Notebook on a designed minibinder for a PepSY-like protein

The target is a beta-lactamase-inhibitor-like, PepSY-like domain-containing protein from Chitinophagaceae.

Target sequence: MKNVILTCIASLVVVAQLSAQQTGRPVITDNLQSMQMNALPVSKIHVKAMRDFLKRDKPAANAEWMIVENGFVVKYTDKNNSHCRSVYNSRGQFSYTIKQYYESNMPRDVRGMVKSQYYDFTITLVEEIITPLRPLVYVVHLEDANTLKNIRISDREMEVKDEYKRNWPK

Starting binder, 74 residues: MSLSDAIDQALSGLSFALKKGKNNKKLRKKVKKAIKYVIKKGKKANSSSESKILSQIQDAFFDIWAEINAELID

Here is the predicted structure of the unmutated complex.
């Protein structure tokens, strides 16, 4: 259970994260270094997840693998500077990817759909959800002076998933 | 993005998450903890730590919403 990287982090910086256990354990890629890292055995199942990840998305940098209770998570930054995480189950099978970014990185057609109906709203966050068996889903966070909304977009259909009054001063 | 903008955006988005988690005590607890973390990190910022603190604030905000959206996957 000893991870040299976790030990180093625990000694200096991870005070605020000890209770939550930051899952950002840096497992470096699929080379010899990953085989010897902190005496962690690289399981065939973990290698399966890593191979699938390399086929799905080529990270710009910063790919960090974490072994979690129910599988594996890799956090990374893609070519567009989006914050991404991919989740694999305990059998090394891909479960989903969530990409999170701001309006400036939003696909033009998706932005057009949103703005055609919600022109006066500000887009504050975009989340892109990728699963193996379903169409791509976007969750778009919107707000104006009085309202907070989350819009779900899939297969060119758009629906309001959440809507709340904004109860605090601007 | 400035640190001030990142704090404002994170607090707005975490407030949204708090409203969404109205009937979910476990989520509300995590969101309240994230709000306190963002405020505390913002107070500690100085010119040499600003970039790192901005990243930490964004990570906290993004982690909450990734968890919320993971519940939509079945």
């Amino acid at each position: 259970m000893k991870n040299v990287i976790l030990t180093c982090i625990a000694s200096l910086v991870v005070v605020a994260q000890l209770s939550a256990q930051q899952t950002g354990r840096p497992v470096i890629t699929d080379n010899l270094q990953s085989m010897q890292m902190n005496a962690l055995p690289v399981s065939k199942i973990h290698v399966k997840a890593m191979r699938d990840f390399l086929k799905r998305d080529k990270p710009a940098a910063n790919a960090e693998w974490m072994i979690v209770e129910n599988g594996f998570v890799v956090k990374y930054t893609d070519k567009n500077n989006s914050h991404c995480r991919s989740v694999y189950n305990s059998r090394g099978q891909f479960s989903y990817t969530i990409k999170q970014y701001y309006e400036s990185n939003m696909p033009r057609d998706v932005r057009g759909m949103v703005k055609s109906q919600y022109y006066d709203f500000t887009i504050t966050l975009v989340e892109e959800i990728i699963t193996p068996l379903r169409p791509l889903v976007y969750v778009v966070h919107l707000e104006d002076a009085n309202t907070l909304k989350n819009i779900r977009i899939s297969d060119r259909e758009m629906e309001v998933k959440d809507e709340y009054k904004r109860n605090w001063p601007k | 993005m400035s640190l001030s903008d990142a704090i404002d955006q994170a607090l707005s988005g975490l407030s949204f998450a708090l409203k969404k988690g109205k009937n979910n005590k476990k989520l509300r607890k995590k969101v309240k903890k994230a709000i306190k973390y963002v405020i505390k990190k913002g107070k500690k910022a100085n010119s040499s730590s600003e970039s790192k603190i901005l990243s930490q604030i964004q990570d906290a905000f993004f982690d909450i919403w990734a968890e919320i959206n993971a519940e939509l996957i079945d």

Every structure and every outcome described here is computed, not measured, so all statements about binding are predictions.

The template is the starting binder, and the mutant carries one mutation, alanine 70 to isoleucine, in helix 3. The predicted effect is strongly negative. In the template, the binder's Ala70 packs against the target's Tyr96. With Ile70 the model no longer settles on a reliable placement, so there are no new contacts to read. A likely reason is size: the bulkier side chain may not fit where alanine does. The template stays as it is.

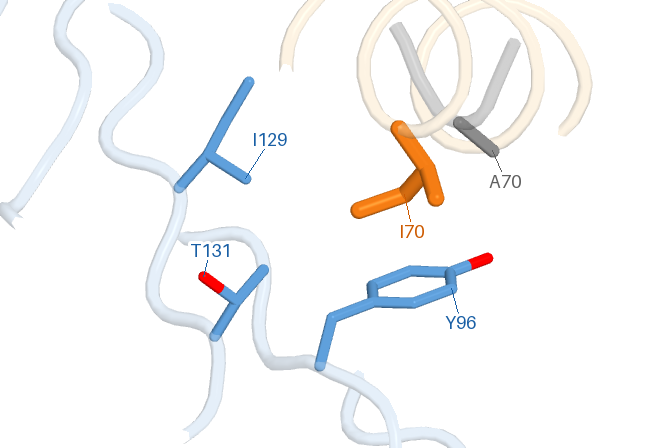
Close-up of alanine 70 to isoleucine, with the old side chain in gray, the new one in orange and the target's Tyr96, Ile129 and Thr131 in blue. Only one of the repeated predictions is pictured each time, with dashes for its possible hydrogen bonds; the discussion ignores those that don't recur across predictions.

The next mutation is alanine 66 to glycine, also in helix 3. It is predicted to be very damaging. The binder's Ala66 packs on the target's Arg85; Gly66 keeps only faint contact with Arg85, Ile98, Gln100 and Glu127, and the whole binder shifts in the model. Glycine has no side chain to pack and makes a helix more flexible, which probably contributes. The template keeps Ala66.

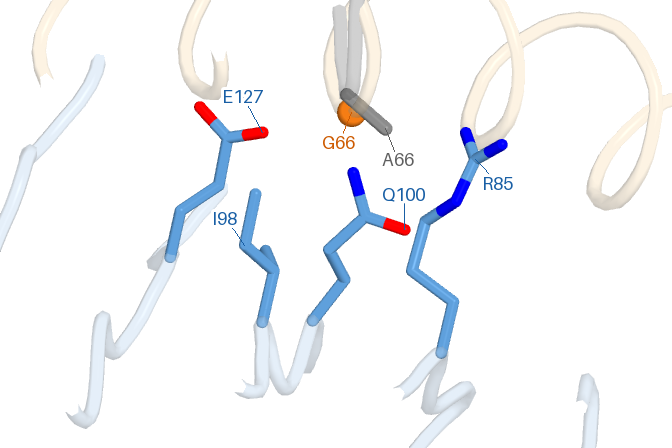
Close-up of alanine 66 to glycine, with the target's Arg85, Ile98, Gln100 and Glu127.

Tryptophan 65 to leucine is a single mutation one position earlier in helix 3. Predicted affinity falls. Trp65 packs on the target's His141, and Leu65 still does so while also reaching Glu127. Elsewhere, however, the binder's Phe16 gives up its packing on the target's Leu148 and Lys149 and turns up against His141 instead. Leucine is smaller and not aromatic, so it probably fills this space less well. The mutation is not carried forward.

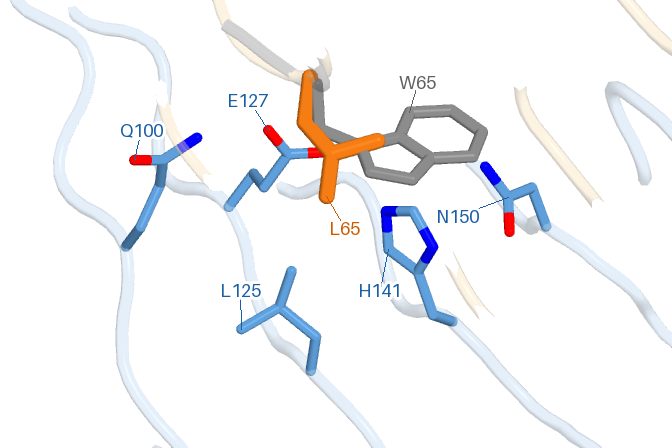
Close-up of tryptophan 65 to leucine, with the target's Gln100, Leu125, Glu127, His141 and Asn150.

This mutant combines three mutations: lysine 19 to tyrosine in helix 1, and asparagine 69 to phenylalanine and leucine 72 to phenylalanine in helix 3. Together they are expected to hurt badly. In the template, Lys19 packs on the target's Tyr164 and hydrogen-bonds to the backbone of Lys165, Asn69 hydrogen-bonds to Glu127 and packs on Ile129, and Leu72 has no steady target contact. The mutant has no trustworthy placement, so its new contacts can't be read. Replacing two polar side chains with aromatic ones may cost hydrogen bonds, but the blame can't be divided among the three. The template is unchanged.

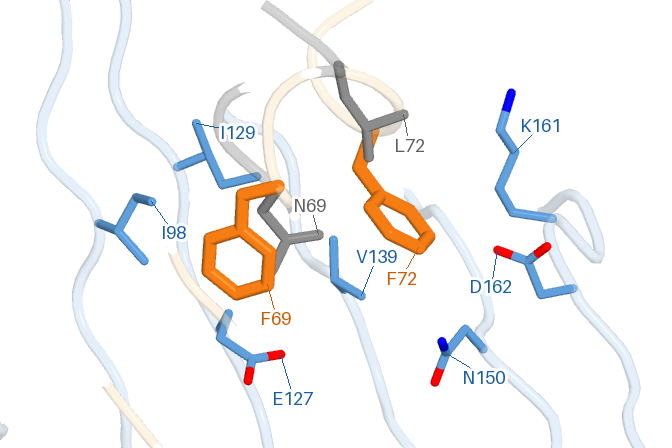
Close-up of asparagine 69 to phenylalanine and leucine 72 to phenylalanine, with the target's Ile98, Glu127, Ile129, Val139, Asn150, Lys161 and Asp162.

Here serine 12 to isoleucine and lysine 19 to tyrosine, both in helix 1, come with phenylalanine 62 to tyrosine in helix 3. The predicted effect is negative. Ser12 loses its hydrogen bond to the target's Glu143, and Ile12 packs on Leu148 and Trp168 instead. Tyr19 still packs on Tyr164 but drops the hydrogen bond to the Lys165 backbone. Tyr62 keeps most of Phe62's contacts, including packing on His83, Gln100 and Leu125, and gains a hydrogen bond to Tyr102. The binder also shifts. The lost polar contacts in helix 1 may matter, though no single mutation can be held responsible. None is kept.

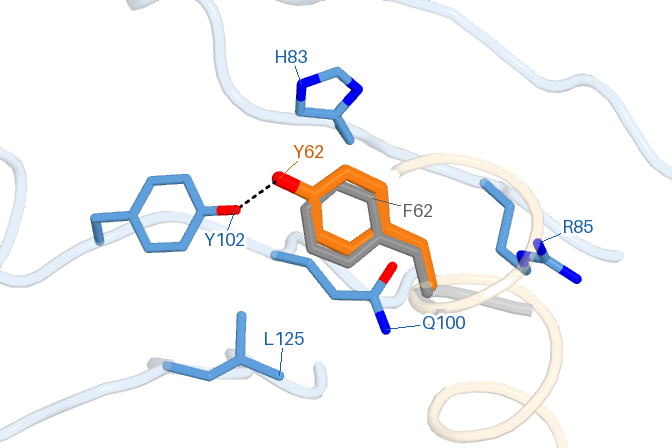
Close-up of phenylalanine 62 to tyrosine, with the target's His83, Arg85, Gln100, Tyr102 and Leu125.

Position 70 returns with alanine 70 to leucine alone. Predicted affinity falls steeply. The template's Ala70 packs on the target's Tyr96, while the model gives Leu70 no dependable placement. As with isoleucine at this position, the extra bulk is the likeliest problem. Ala70 remains in the template.

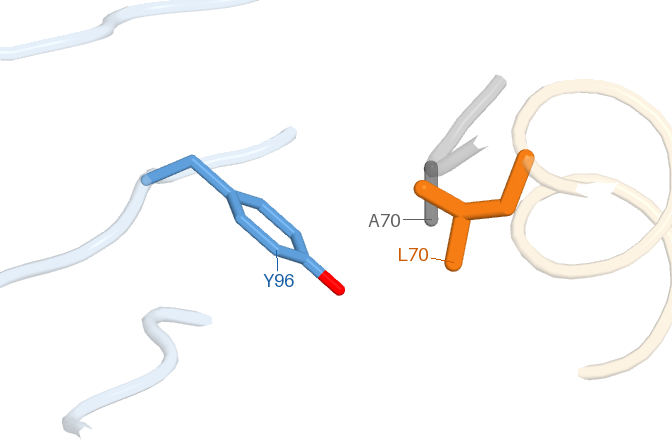
Close-up of alanine 70 to leucine, with the mutant laid onto the earlier design's pose and the target's Tyr96 shown.

Serine 15 to glutamate is a single mutation in helix 1. It is predicted to be advantageous. Ser15 makes no steady contact with the target, whereas Glu15 packs on Leu148 and Asn167 and hydrogen-bonds to the backbone of Asn167. The neighboring Ser12 of the binder also gains a hydrogen bond to the target's Arg166. The longer, polar side chain probably reaches a surface that serine cannot. Glu15 joins the template.

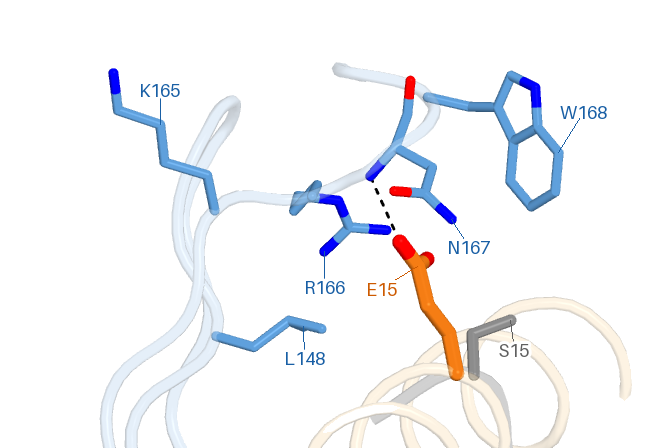
Close-up of serine 15 to glutamate, with the target's Leu148, Lys165, Arg166, Asn167 and Trp168.

On the updated template, lysine 26 to arginine in helix 2 is combined with glutamine 58 to asparagine and alanine 66 to aspartate in helix 3. The mutant is predicted to be far weaker. Residue 26 has no steady target contact before or after. Asn58 keeps the hydrogen bond to the target's Tyr102 but not the packing on it. Asp66 still packs on Arg85 and adds salt bridges with Lys75 and Arg85, and Glu15 gains one with Arg166. Against this, Phe16 stops packing on Lys149, Phe62 loses its backbone hydrogen bond to Gln100, and Asn69 loses its packing on Ile129. These losses seem too modest to explain so large a drop, and the mutations aren't separated. All three are dropped.

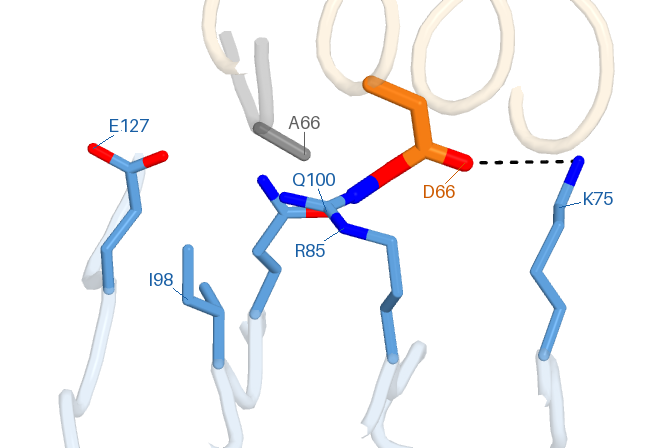
Close-up of alanine 66 to aspartate, with the target's Lys75, Arg85, Ile98, Gln100 and Glu127.

Glutamate 15 to leucine and phenylalanine 16 to alanine in helix 1 are joined by alanine 66 to glutamate in helix 3. The combination is expected to hurt severely. In the template, Glu15 packs on the target's Leu148 and Asn167 and hydrogen-bonds to the Asn167 backbone; Phe16 packs on Leu148, Lys149, Asn150, Asp162 and Tyr164; Ala66 packs on Arg85. The mutant has no reliable placement to compare. Cutting a large aromatic side chain back to alanine removes much packing surface, which may be part of the cause, but the three effects can't be told apart. The template stands.

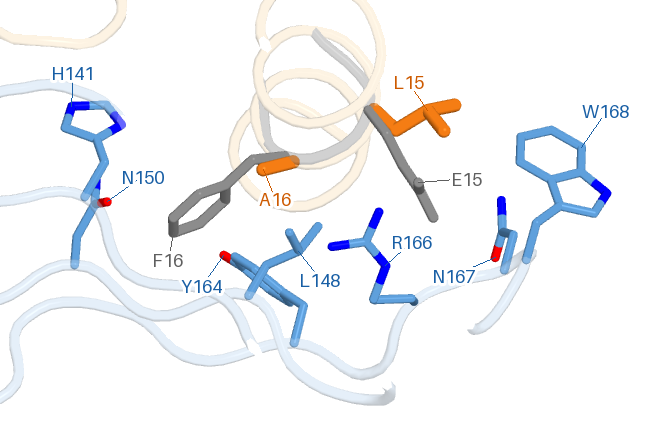
Close-up of phenylalanine 16 to alanine and glutamate 15 to leucine, with the mutant laid onto the earlier design's pose and the target's His141, Leu148, Asn150, Tyr164, Arg166, Asn167 and Trp168.

This mutant brings glutamine 9 to tryptophan in helix 1, with phenylalanine 61 to arginine and asparagine 69 to serine in helix 3. Predicted affinity rises. Gln9 only grazes the target's Tyr102 and Thr124, while Trp9 packs on Tyr102, Thr122 and Thr124. Phe61 packs on Leu125; Arg61 keeps that, packs on Thr124 as well, and hydrogen-bonds to both its side chain and its backbone. Ser69 retains the hydrogen bond to Glu127 but loses the packing on Ile129, and the binder's Ile73 now also packs on Thr131. The larger aromatic surface at 9 and the polar reach at 61 are plausible contributors, though the gain belongs to the set. All three mutations enter the template.

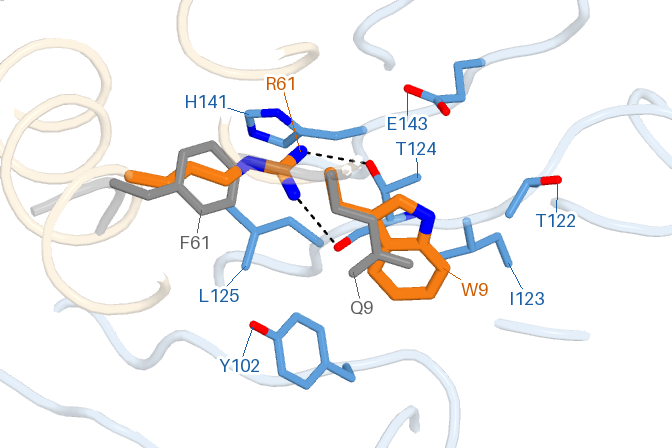
Close-up of glutamine 9 to tryptophan and phenylalanine 61 to arginine, with the target's Tyr102, Thr122, Ile123, Thr124, Leu125, His141 and Glu143.

Isoleucine 73 to leucine, near the end of helix 3, is the next single mutation. It is predicted to be tolerated, with essentially no change. Both side chains pack on the target's Tyr96, Ile129 and Thr131, and with Leu73 the residue's backbone also hydrogen-bonds to Arg134. The two are similar in size and equally greasy, which fits the flat result. With no gain, Ile73 stays.

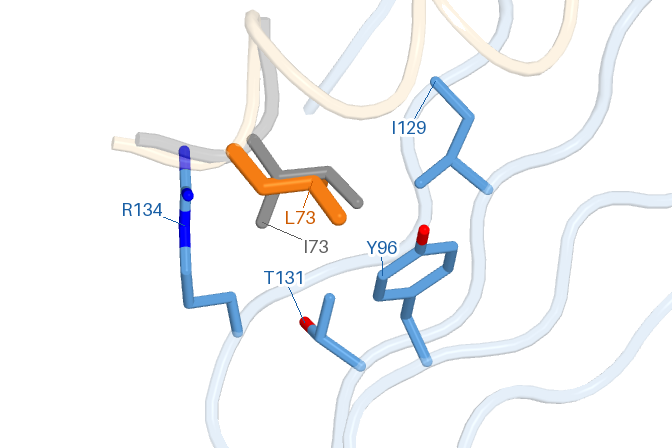
Close-up of isoleucine 73 to leucine, with the target's Tyr96, Ile129, Thr131 and Arg134.

Next comes glutamine 58 to lysine in helix 3. Predicted affinity barely moves. Gln58 hydrogen-bonds to and packs on the target's Tyr102, and Lys58 hardly meets it. Nearby, the binder's Met1 also leaves Tyr102, and Trp9 trades its packing on Thr122 and Thr124 for packing on Leu125 and a hydrogen bond to the Thr124 backbone. Arg61 gains a hydrogen bond to His141. These new contacts may offset the lost ones. The template keeps Gln58.

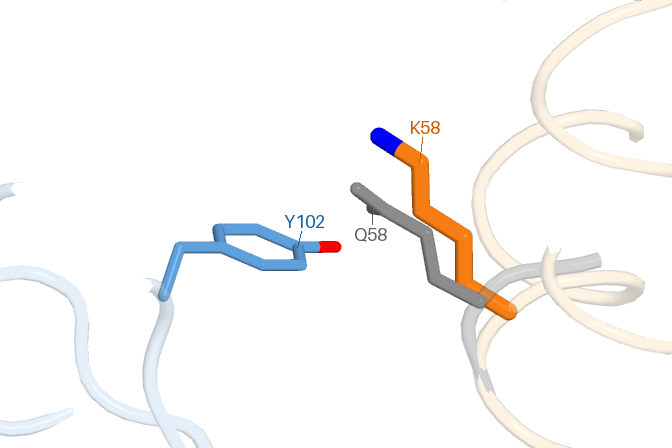
Close-up of glutamine 58 to lysine, with the target's Tyr102.

Aspartate 63 to asparagine changes one residue in helix 3. The predicted effect is close to neutral. Asp63 forms salt bridges with the target's Lys75 and Arg85; Asn63, which has no charge, keeps only a hydrogen bond to Arg85. That remaining polar contact may be enough here, but the contacts don't show why losing two salt bridges costs so little. Asp63 is retained.

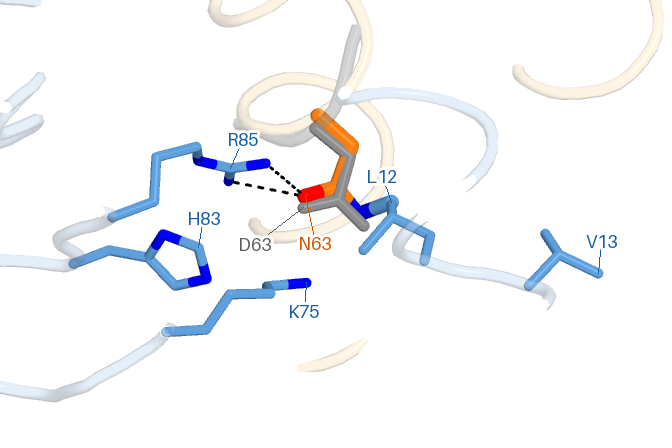
Close-up of aspartate 63 to asparagine, with the target's Leu12, Val13, Lys75, His83 and Arg85.

Glutamate 15 to leucine appears again, now with lysine 30 to methionine in helix 2 and alanine 60 to valine in helix 3. The mutant is predicted to be damaging. Leu15 packs on the target's Trp168 in place of Glu15's contacts with Leu148 and Asn167. Met30, like Lys30, has no steady contact, and Val60 only brushes Leu12. The binder shifts, and hydrogen bonds disappear from Ser12 to Glu143 and from Lys19 to Asn167 and the Lys165 backbone, while the binder's Asp74 packs on Arg134. Leucine can't replace glutamate's polar contact, a probable factor, but the other two mutations may contribute. None is adopted.

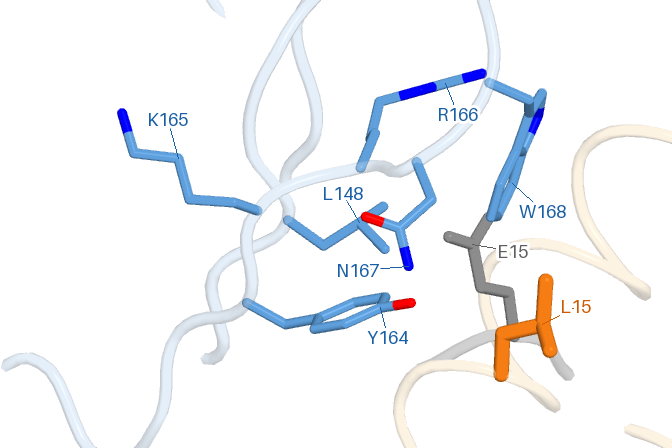
Close-up of glutamate 15 to leucine, with the target's Leu148, Tyr164, Lys165, Arg166, Asn167 and Trp168.

Lysine 20 to tyrosine is a single mutation in helix 1. It is predicted to be tolerated, leaving affinity about level. Lys20 packs on the target's Asp162 and Tyr164 and forms a salt bridge with Asp162. Tyr20 still packs on Asp162 and swaps the salt bridge for a hydrogen bond. Around it, Phe16 gains packing on Glu163, Met1 leaves Tyr102, and Trp9 moves from Thr122 and Thr124 to Leu125 and the Thr124 backbone. Tyrosine's polar group probably makes up for part of the lost charge pairing. Lys20 stays in the template.

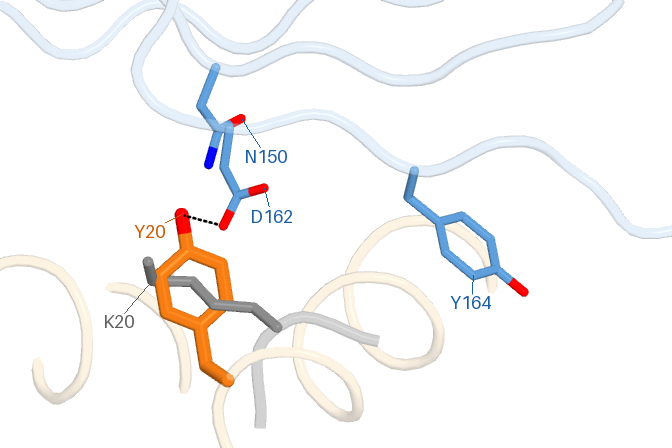
Close-up of lysine 20 to tyrosine, with the target's Asn150, Asp162 and Tyr164.

The best design is therefore the template carrying Trp9, Glu15, Arg61 and Ser69, and it is predicted to bind far better than the starting binder.

Final binder: MSLSDAIDWALSGLEFALKKGKNNKKLRKKVKKAIKYVIKKGKKANSSSESKILSQIQDARFDIWAEISAELID

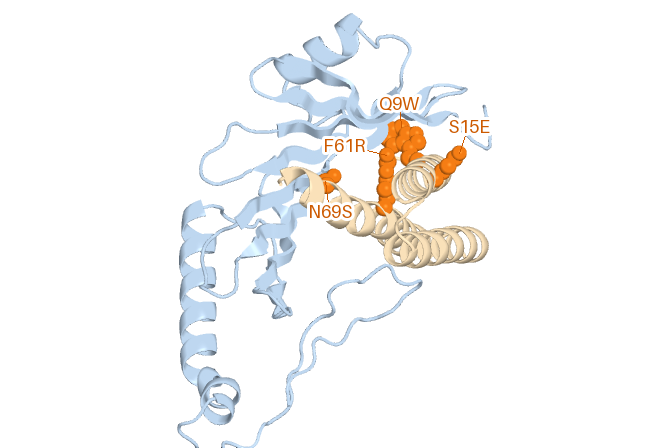
The whole final complex, with the target in pale blue, the binder in pale orange and the side chains that differ from the start as orange spheres.

In these predictions, the target wants a binder that lays helices 1 and 3 across its surface. In helix 3, position 70 should stay small beside the target's Tyr96, since both larger aliphatic side chains fail there on their own. Position 66 also favors alanine: glycine alone is strongly unfavorable, and the two acidic replacements appear only in failing combinations. Position 65 favors tryptophan over leucine against His141. Position 73 needs a greasy side chain, and isoleucine and leucine serve equally.

In helix 1, position 15 favors glutamate, which reaches Leu148 and Asn167; leucine there occurs only in losing combinations. Phe16 provides broad packing, and its one replacement, alanine, comes in a failed set. Keeping Lys19 is the cautious choice, since tyrosine appears there in two losing sets. An aromatic residue at 9, arginine at 61 and serine at 69 are favored as a group, with their separate shares unknown. Positions 20, 58 and 63 are more forgiving: the single polar replacements tried there change little. The predictions favor avoiding extra bulk at 70 and any change from alanine at 66, and they caution that added salt bridges alone don't ensure a better design.